The target was a DUF6869 domain-containing protein from Stenotrophomonas.

Target sequence: MIDTECMENIAEAWVNFNRLAIDANERDLLTGVLDEVDGIIQRDPGEGWEFIEAVRRMDVDAHLLSNLAAGPLEDYLVVHGEVEIERVECLAKHDPSLRDLLAQTWKNSMSDEVWRRVQRAATSG

Starting minibinder sequence: NIIKIIIEFIKTIIILIDKLDDVIDEIEKNGEPTEENLRKLNRIYKEFKYEFHNFLIDLEDAIKELQ

Predicted starting complex, target first:
């Protein structure tokens, strides 16, 4: 659906938005990217995960990774966790940085089962 | 230092409250929220979450440096 180059451009826009100061005029011009990312996450678990991975491939600092966890990753788990949690557990087992990201999520509106499994996955290595 | 981190966070929250006030004013004028109003509220909520998480990281780092 969304090709790799387009996904990378969206990820770059999201990262650029998050790097700008809260009161910068340029940031206001980019706020639509938040809506676009929400749509990607809501629409399809495959594309949602691809966006998260696209951001992870970029040269991002701890603040950006925290935003990725608190926003897109947490939203992904809320929307798709019931179906995707096994895959997430499997990936986390072999990926310490993914475990670190999972540890930064909050429960939000996740079911108790999904949340319990997310917490377990965050410590699975 | 820790005091500076807290003050900068408070300044950030004031900016976000001002943005929220603008949206609330629009809703009150219309009598009910529009789709655009709801998108703006969601964006402000996301910005608040991001700034709060960044604040916690900065605060934790500053506390570790004192120890």
């Amino acid at each position: 659906m969304i090709d790799t180059e387009c996904m990378e451009n969206i990820a770059e826009a999201w990262v650029n938005f998050n790097r700008l100061a809260i009161d910068a005029n340029e940031r206001d011009l980019l706020t639509g990217v938040l809506d676009e990312v929400d749509g990607i996450i809501q629409r399809d678990p495959g594309e949602g995960w691809e966006f998260i991975e696209a951001v992870r491939r970029m040269d991002v600092d701890a603040h950006l990774l925290s935003n990725l966890a608190a926003g897109p990753l947490e939203d992904y788990l809320v929307v798709h966790g019931e179906v995707e949690i096994e895959r997430v557990e499997c990936l986390a087992k072999h990926d310490p940085s993914l475990r670190d990201l999972l540890a930064q999520t909050w429960k939000n509106s996740m079911s108790d089962e999904v949340w319990r499994r997310v917490q377990r996955a965050a410590t699975s290595g | 230092n820790i005091i500076k981190i807290i003050i900068e966070f408070i300044k950030t929250i004031i900016i976000l409250i001002d943005k929220l006030d603008d949206v609330i004013d629009e809703i009150e004028k219309n009598g009910e929220p529009t789709e655009e109003n709801l998108r703006k509220l969601n964006r402000i909520y996301k910005e608040f979450k991001y700034e709060f998480h960044n604040f916690l990281i900065d605060l934790e780092d500053a506390i570790k440096e004192l120890q």

Every structure here, and every gain, loss or unchanged result, was computed rather than measured.

The first design combined K49D and E51R in the binder's second helix. K49 had formed a salt bridge with target E74 and a hydrogen bond to the A70 backbone, while E51 had only grazed target I22 and R27. The modelled interface deteriorated, and the binder could not be placed reliably. An aspartate facing E74 may have been repelled, although E51R could also have contributed.

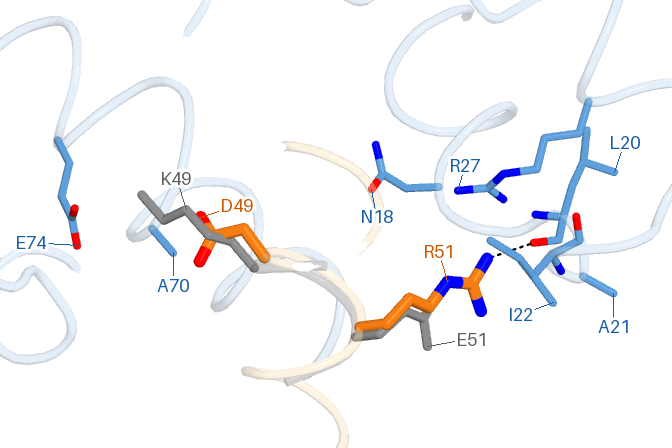
E51R and K49D near target I22, R27, A70 and E74, with old side chains in gray, new ones in orange and target residues in blue. The close-ups each come from a single predicted structure, whose polar contacts are dashed; the text counts only contacts that most of the models share.

T12V and Y50T came next. In the binder's first helix, T12 had rested against target I22; in the second, Y50 had touched target W14, N18, N67 and G71. The result was a poorer modelled interface with no dependable pose. Losing the broad aromatic surface was a plausible cause.

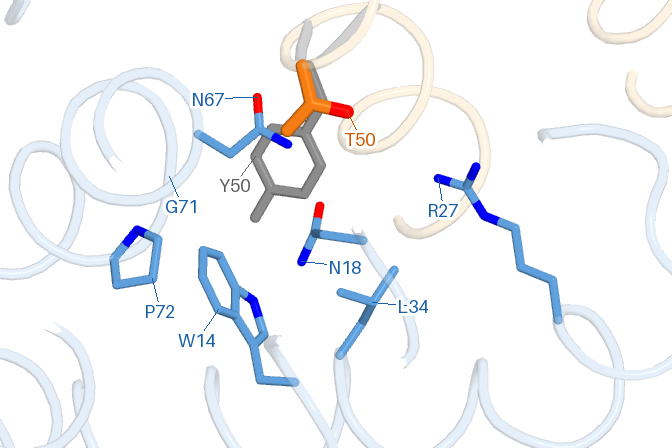
Y50T, overlaid on the earlier pose, near target W14, N18, N67 and G71.

R43D replaced an arginine that had hydrogen-bonded to target T31, lain against L34 and paired with D35. The modelled interface deteriorated. Aspartate still touched L34 but put a negative charge beside D35, suggesting repulsion, and binder K46 lost its salt bridge to target D75.

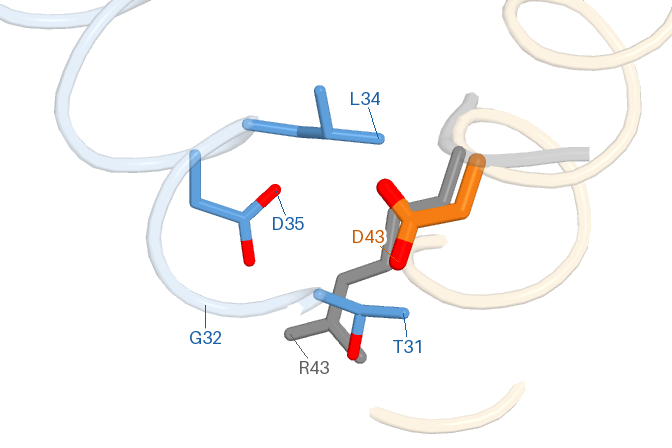
R43D beside target T31, L34 and D35.

E32G altered a binder loop residue with no steady target contact, while E51A shortened the glutamate that skimmed target I22 and R27. The modelled interface held about level. Neither new residue engaged the target, and despite some shifts in packing elsewhere, both glutamates appeared dispensable. The starting sequence remained the template, the design on which further mutations were made.

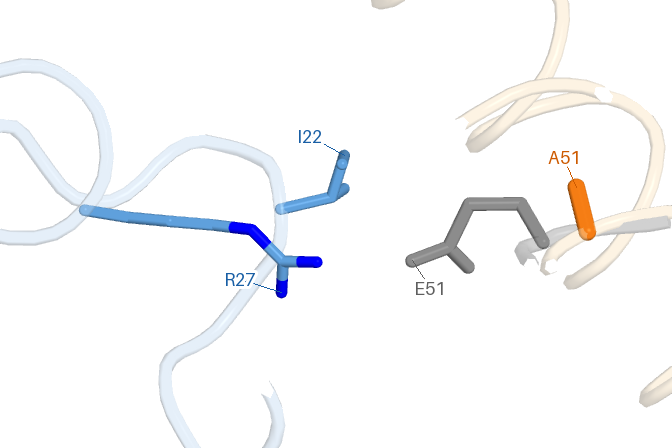
E51A near target I22 and R27.

R43Y revisited the arginine beside target T31, L34 and D35, together with H53N, whose histidine had leaned on target A70 and W106. The modelled interface improved, and this design became the template. Y43 touched L34 and hydrogen-bonded to the side chain and backbone of D35, while binder R39 gained a salt bridge to that aspartate. N53 hydrogen-bonded to target S66, W106 and the Q104 backbone. Either set of polar contacts could have explained the gain.

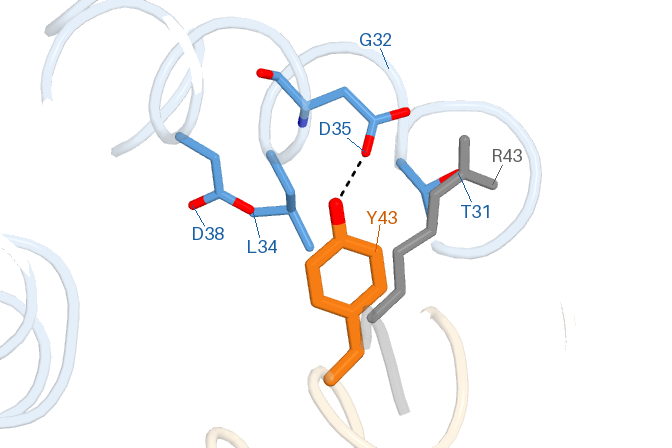
R43Y among target T31, L34, D35 and D38.

Y50T was then made alone, removing a ring that now lay across target N67, A70 and G71. This worsened the modelled interface. Threonine no longer reached G71, and hydrogen bonds from binder K49 to target A70 and binder N53 to target S66 disappeared, although binder N54 picked up S66. Glycine leaves an open patch on a helix, which a ring probably covered better than a short, branched side chain.

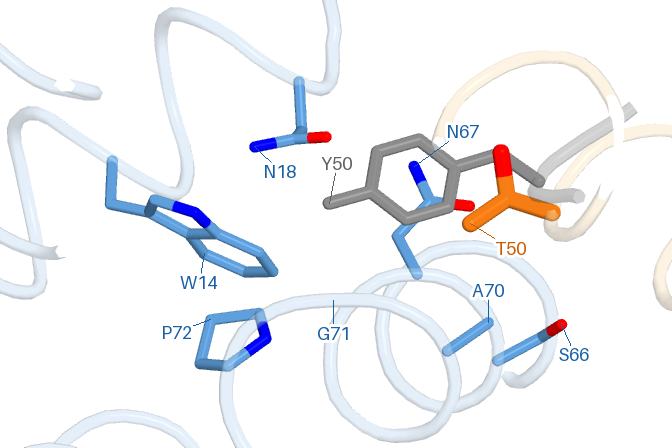
Y50T beside target S66, N67, A70 and G71.

Another design paired I15V with Y43Q. I15 had touched target I22 and D23, and Y43 had engaged target L34 and D35. Together they made the modelled interface deteriorate. Valine kept only I22, glutamine kept only L34, and binder R39 lost its salt bridge to D35. Both smaller residues seemed to cover less of the target, but their effects could not be separated.

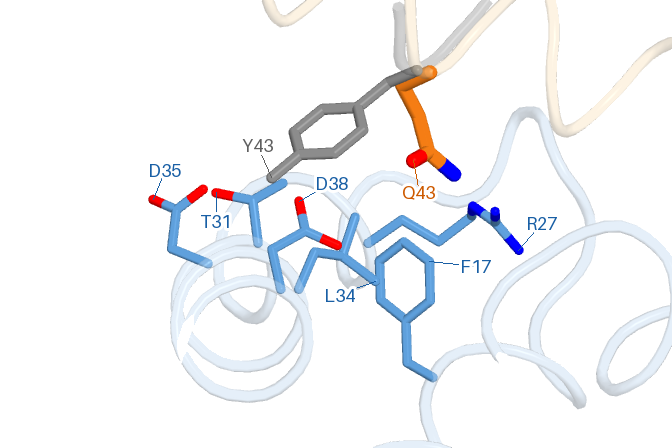
Y43Q near target T31, L34 and D35.

N54H changed an asparagine that had sat against target H63. The modelled interface improved, and the mutation was carried forward. Histidine preserved that contact and added hydrogen bonds to the target's H63 backbone and N67. Its ring, with two nitrogens, probably bridged these neighbouring helical turns well enough to outweigh a lost bond between binder N53 and target S66.

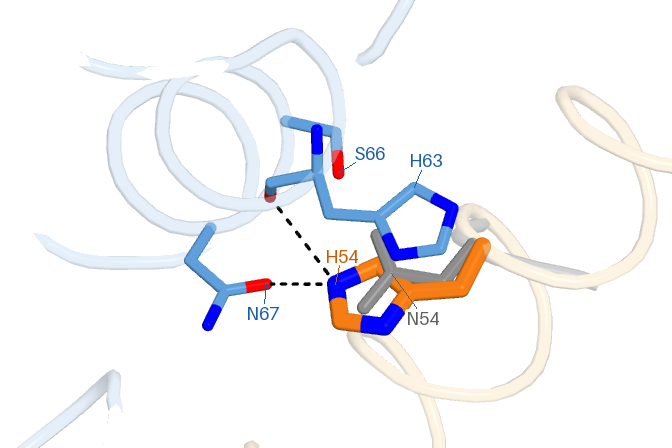
N54H beside target H63, S66 and N67.

K46R exchanged the lysine that had formed salt bridges with target D38 and D75. Little changed in the modelled interface, so the template kept lysine. Arginine made the same bridges, suggesting that positive charge mattered more here than which residue supplied it.

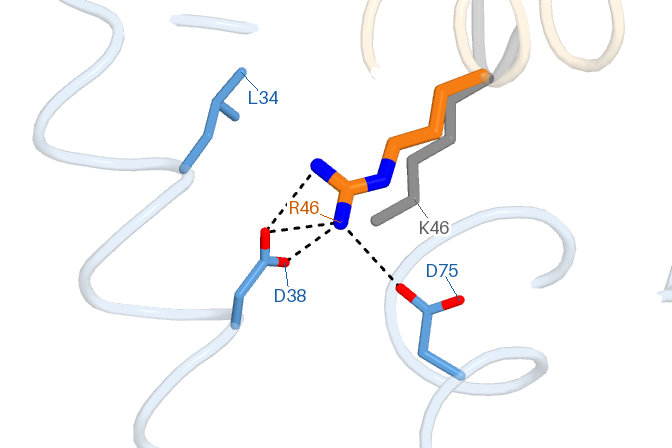
K46R with target L34, D38 and D75.

R39Q and K49D were tried together. R39 had bonded to target T31 and D35, and K49 had contacted target A70, E74 and W106. The modelled interface deteriorated sharply. No trustworthy pose emerged, but removing two positive charges and adding a negative one probably suited this acidic surface poorly.

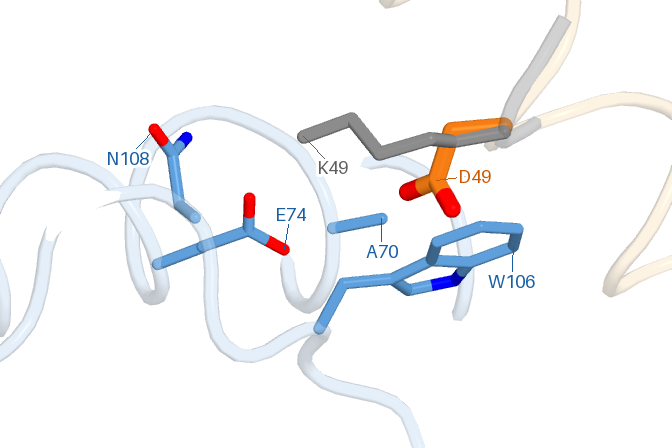
K49D, overlaid on the earlier pose, near target A70, E74 and W106.

K49Y placed a ring where the same lysine had met target A70, E74 and W106. A poorer modelled interface followed. Tyrosine retained only W106, and binder N53 lost its hydrogen bonds to target Q104 and W106. As the K49D designs had hinted, this position seemed to need a flexible, positive side chain.

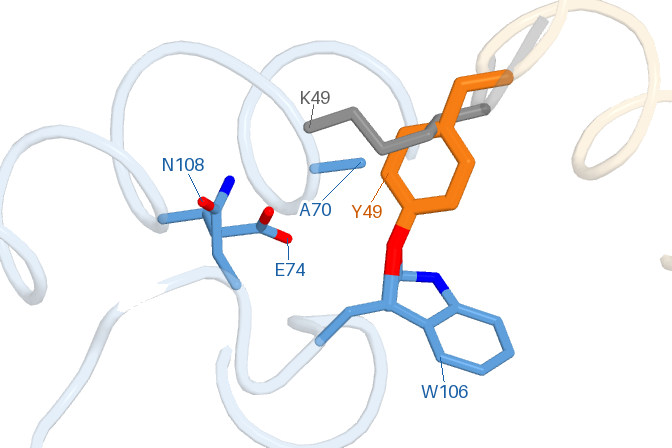
K49Y beside target A70, E74 and W106.

E47D shortened the acid paired with target R27, and F52Y added a hydroxyl to the ring lying on target W106. With these the modelled interface improved, and both entered the template. D47 kept the salt bridge and touched target I22, while Y52 stayed on W106. Such similar contacts did not clearly explain the gain.

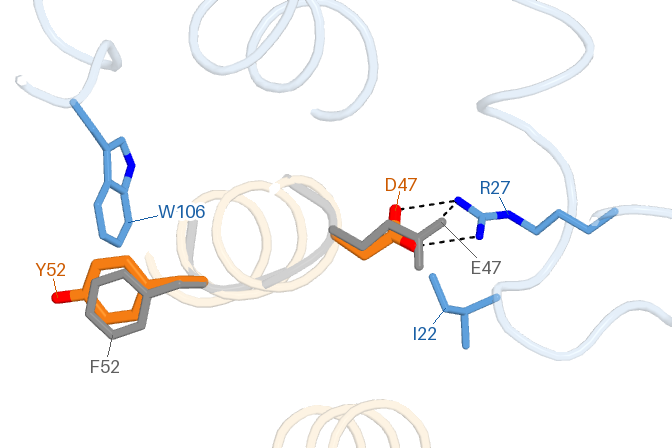
E47D and F52Y with target I22, R27 and W106.

K46Q and D47A changed adjacent residues, the first paired with target D38 and D75, the second contacting target R27 and I22. The deterioration in the modelled interface was large. Glutamine merely brushed target L34 and D75, and alanine made no lasting contact. The lost salt bridges were the likely cause, though neither mutation was tested alone.

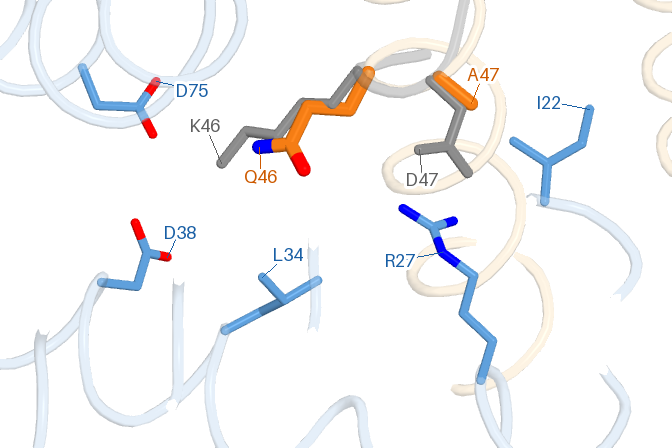
K46Q and D47A near target I22, R27, D38 and D75.

Y50V was combined with H54D. Y50 had covered target N67, A70 and G71, and H54 had bonded to target H63 and N67. The modelled interface became much worse. Valine touched target S66 and N67 but missed A70 and G71, while aspartate bonded to H63 and S66. Binder I57 and D58 lost hold of H63, and binder K46 of target D38, suggesting a disturbance along much of the helix.

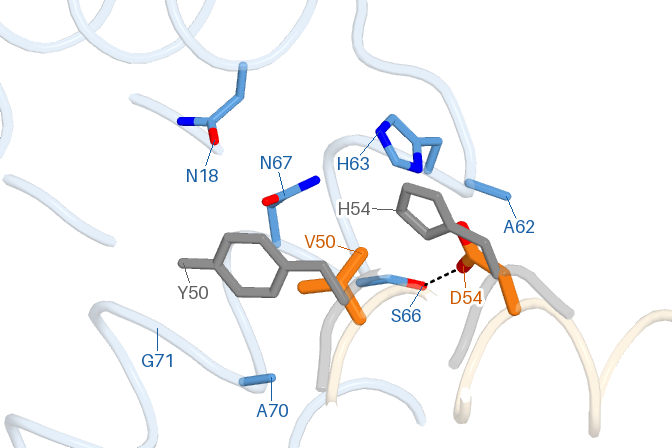
Y50V and H54D among target H63, S66, N67, A70 and G71.

Y43T and I57T introduced threonines where Y43 had met target L34 and D35, and I57 had rested on target A62 and H63. The modelled interface deteriorated markedly. T43 only skimmed target R27 and L34, and T57 had no steady partner. Threonine was probably too short to maintain these contacts near opposite ends of the interface.

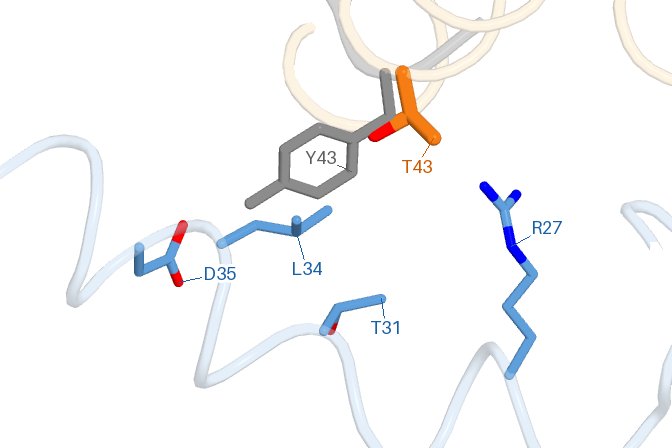
Y43T near target R27, L34 and D35.

T12D changed a threonine that by then had no steady target contact, and Y50F removed the hydroxyl from the ring over target N67, A70 and G71. The modelled interface improved, making this the new template. D12 touched target I22, and F50 kept the tyrosine's contacts. The ring thus seemed sufficient without its hydroxyl, but the gain could not be assigned to either mutation.

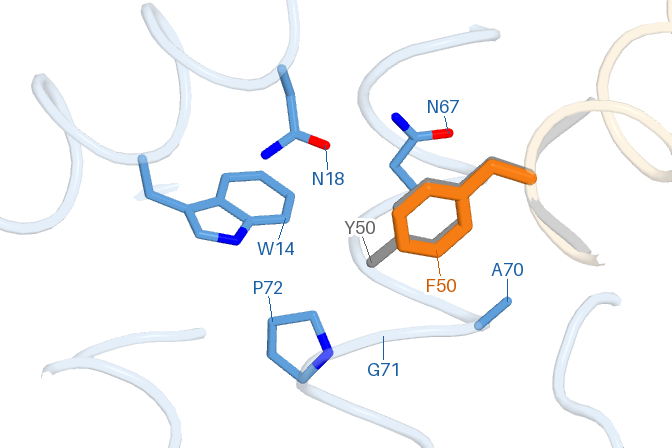
Y50F beside target N67, A70 and G71.

D12M replaced the aspartate against target I22, and Y45L replaced a tyrosine in glancing contact with target E74 and N108. The modelled interface was essentially unchanged, and neither mutation was kept. Methionine also touched I22, while leucine made no steady contact, suggesting that both positions were tolerant.

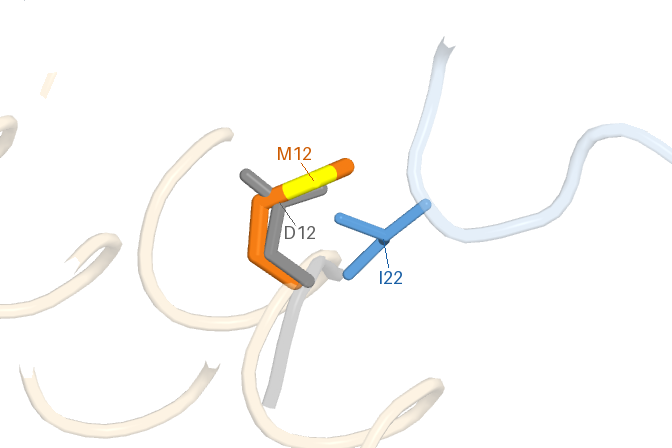
D12M beside target I22.

The best design overall carried T12D, R43Y, E47D, Y50F, F52Y, H53N and N54H. Its modelled interface was far better than the starting one and was predicted with confidence.

Final sequence: NIIKIIIEFIKDIIILIDKLDDVIDEIEKNGEPTEENLRKLNYIYKDFKFEYNHFLIDLEDAIKELQ

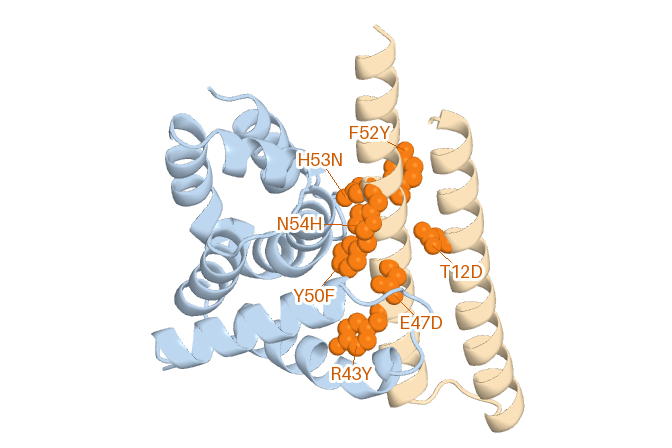
The whole final complex, with the target in pale blue, the binder in pale orange and the mutated side chains as orange spheres.

The predictions favored a binder whose second helix matched the target's charges: R39 facing target D35, lysine or arginine at 46 facing target D38 and D75, K49 facing target E74, and an acid at 47 facing target R27. They also favored rings on the binder: Y43 at target L34 and D35, phenylalanine or tyrosine at 50 over target N67, A70 and G71, an aromatic at 52 on target W106, and H54 bridging target H63 and N67. Binder N53 added hydrogen bonds to target Q104 and W106, binder I57 and D58 held target H63, and the first helix covered target I22.

The changes to avoid, according to designs that often carried two mutations, were acids at binder positions 43, 49 and possibly 54, removal of the salt bridges, and smaller, non-aromatic side chains at 43 and 50. Binder positions 12, 32, 45 and 51 appeared to leave more freedom.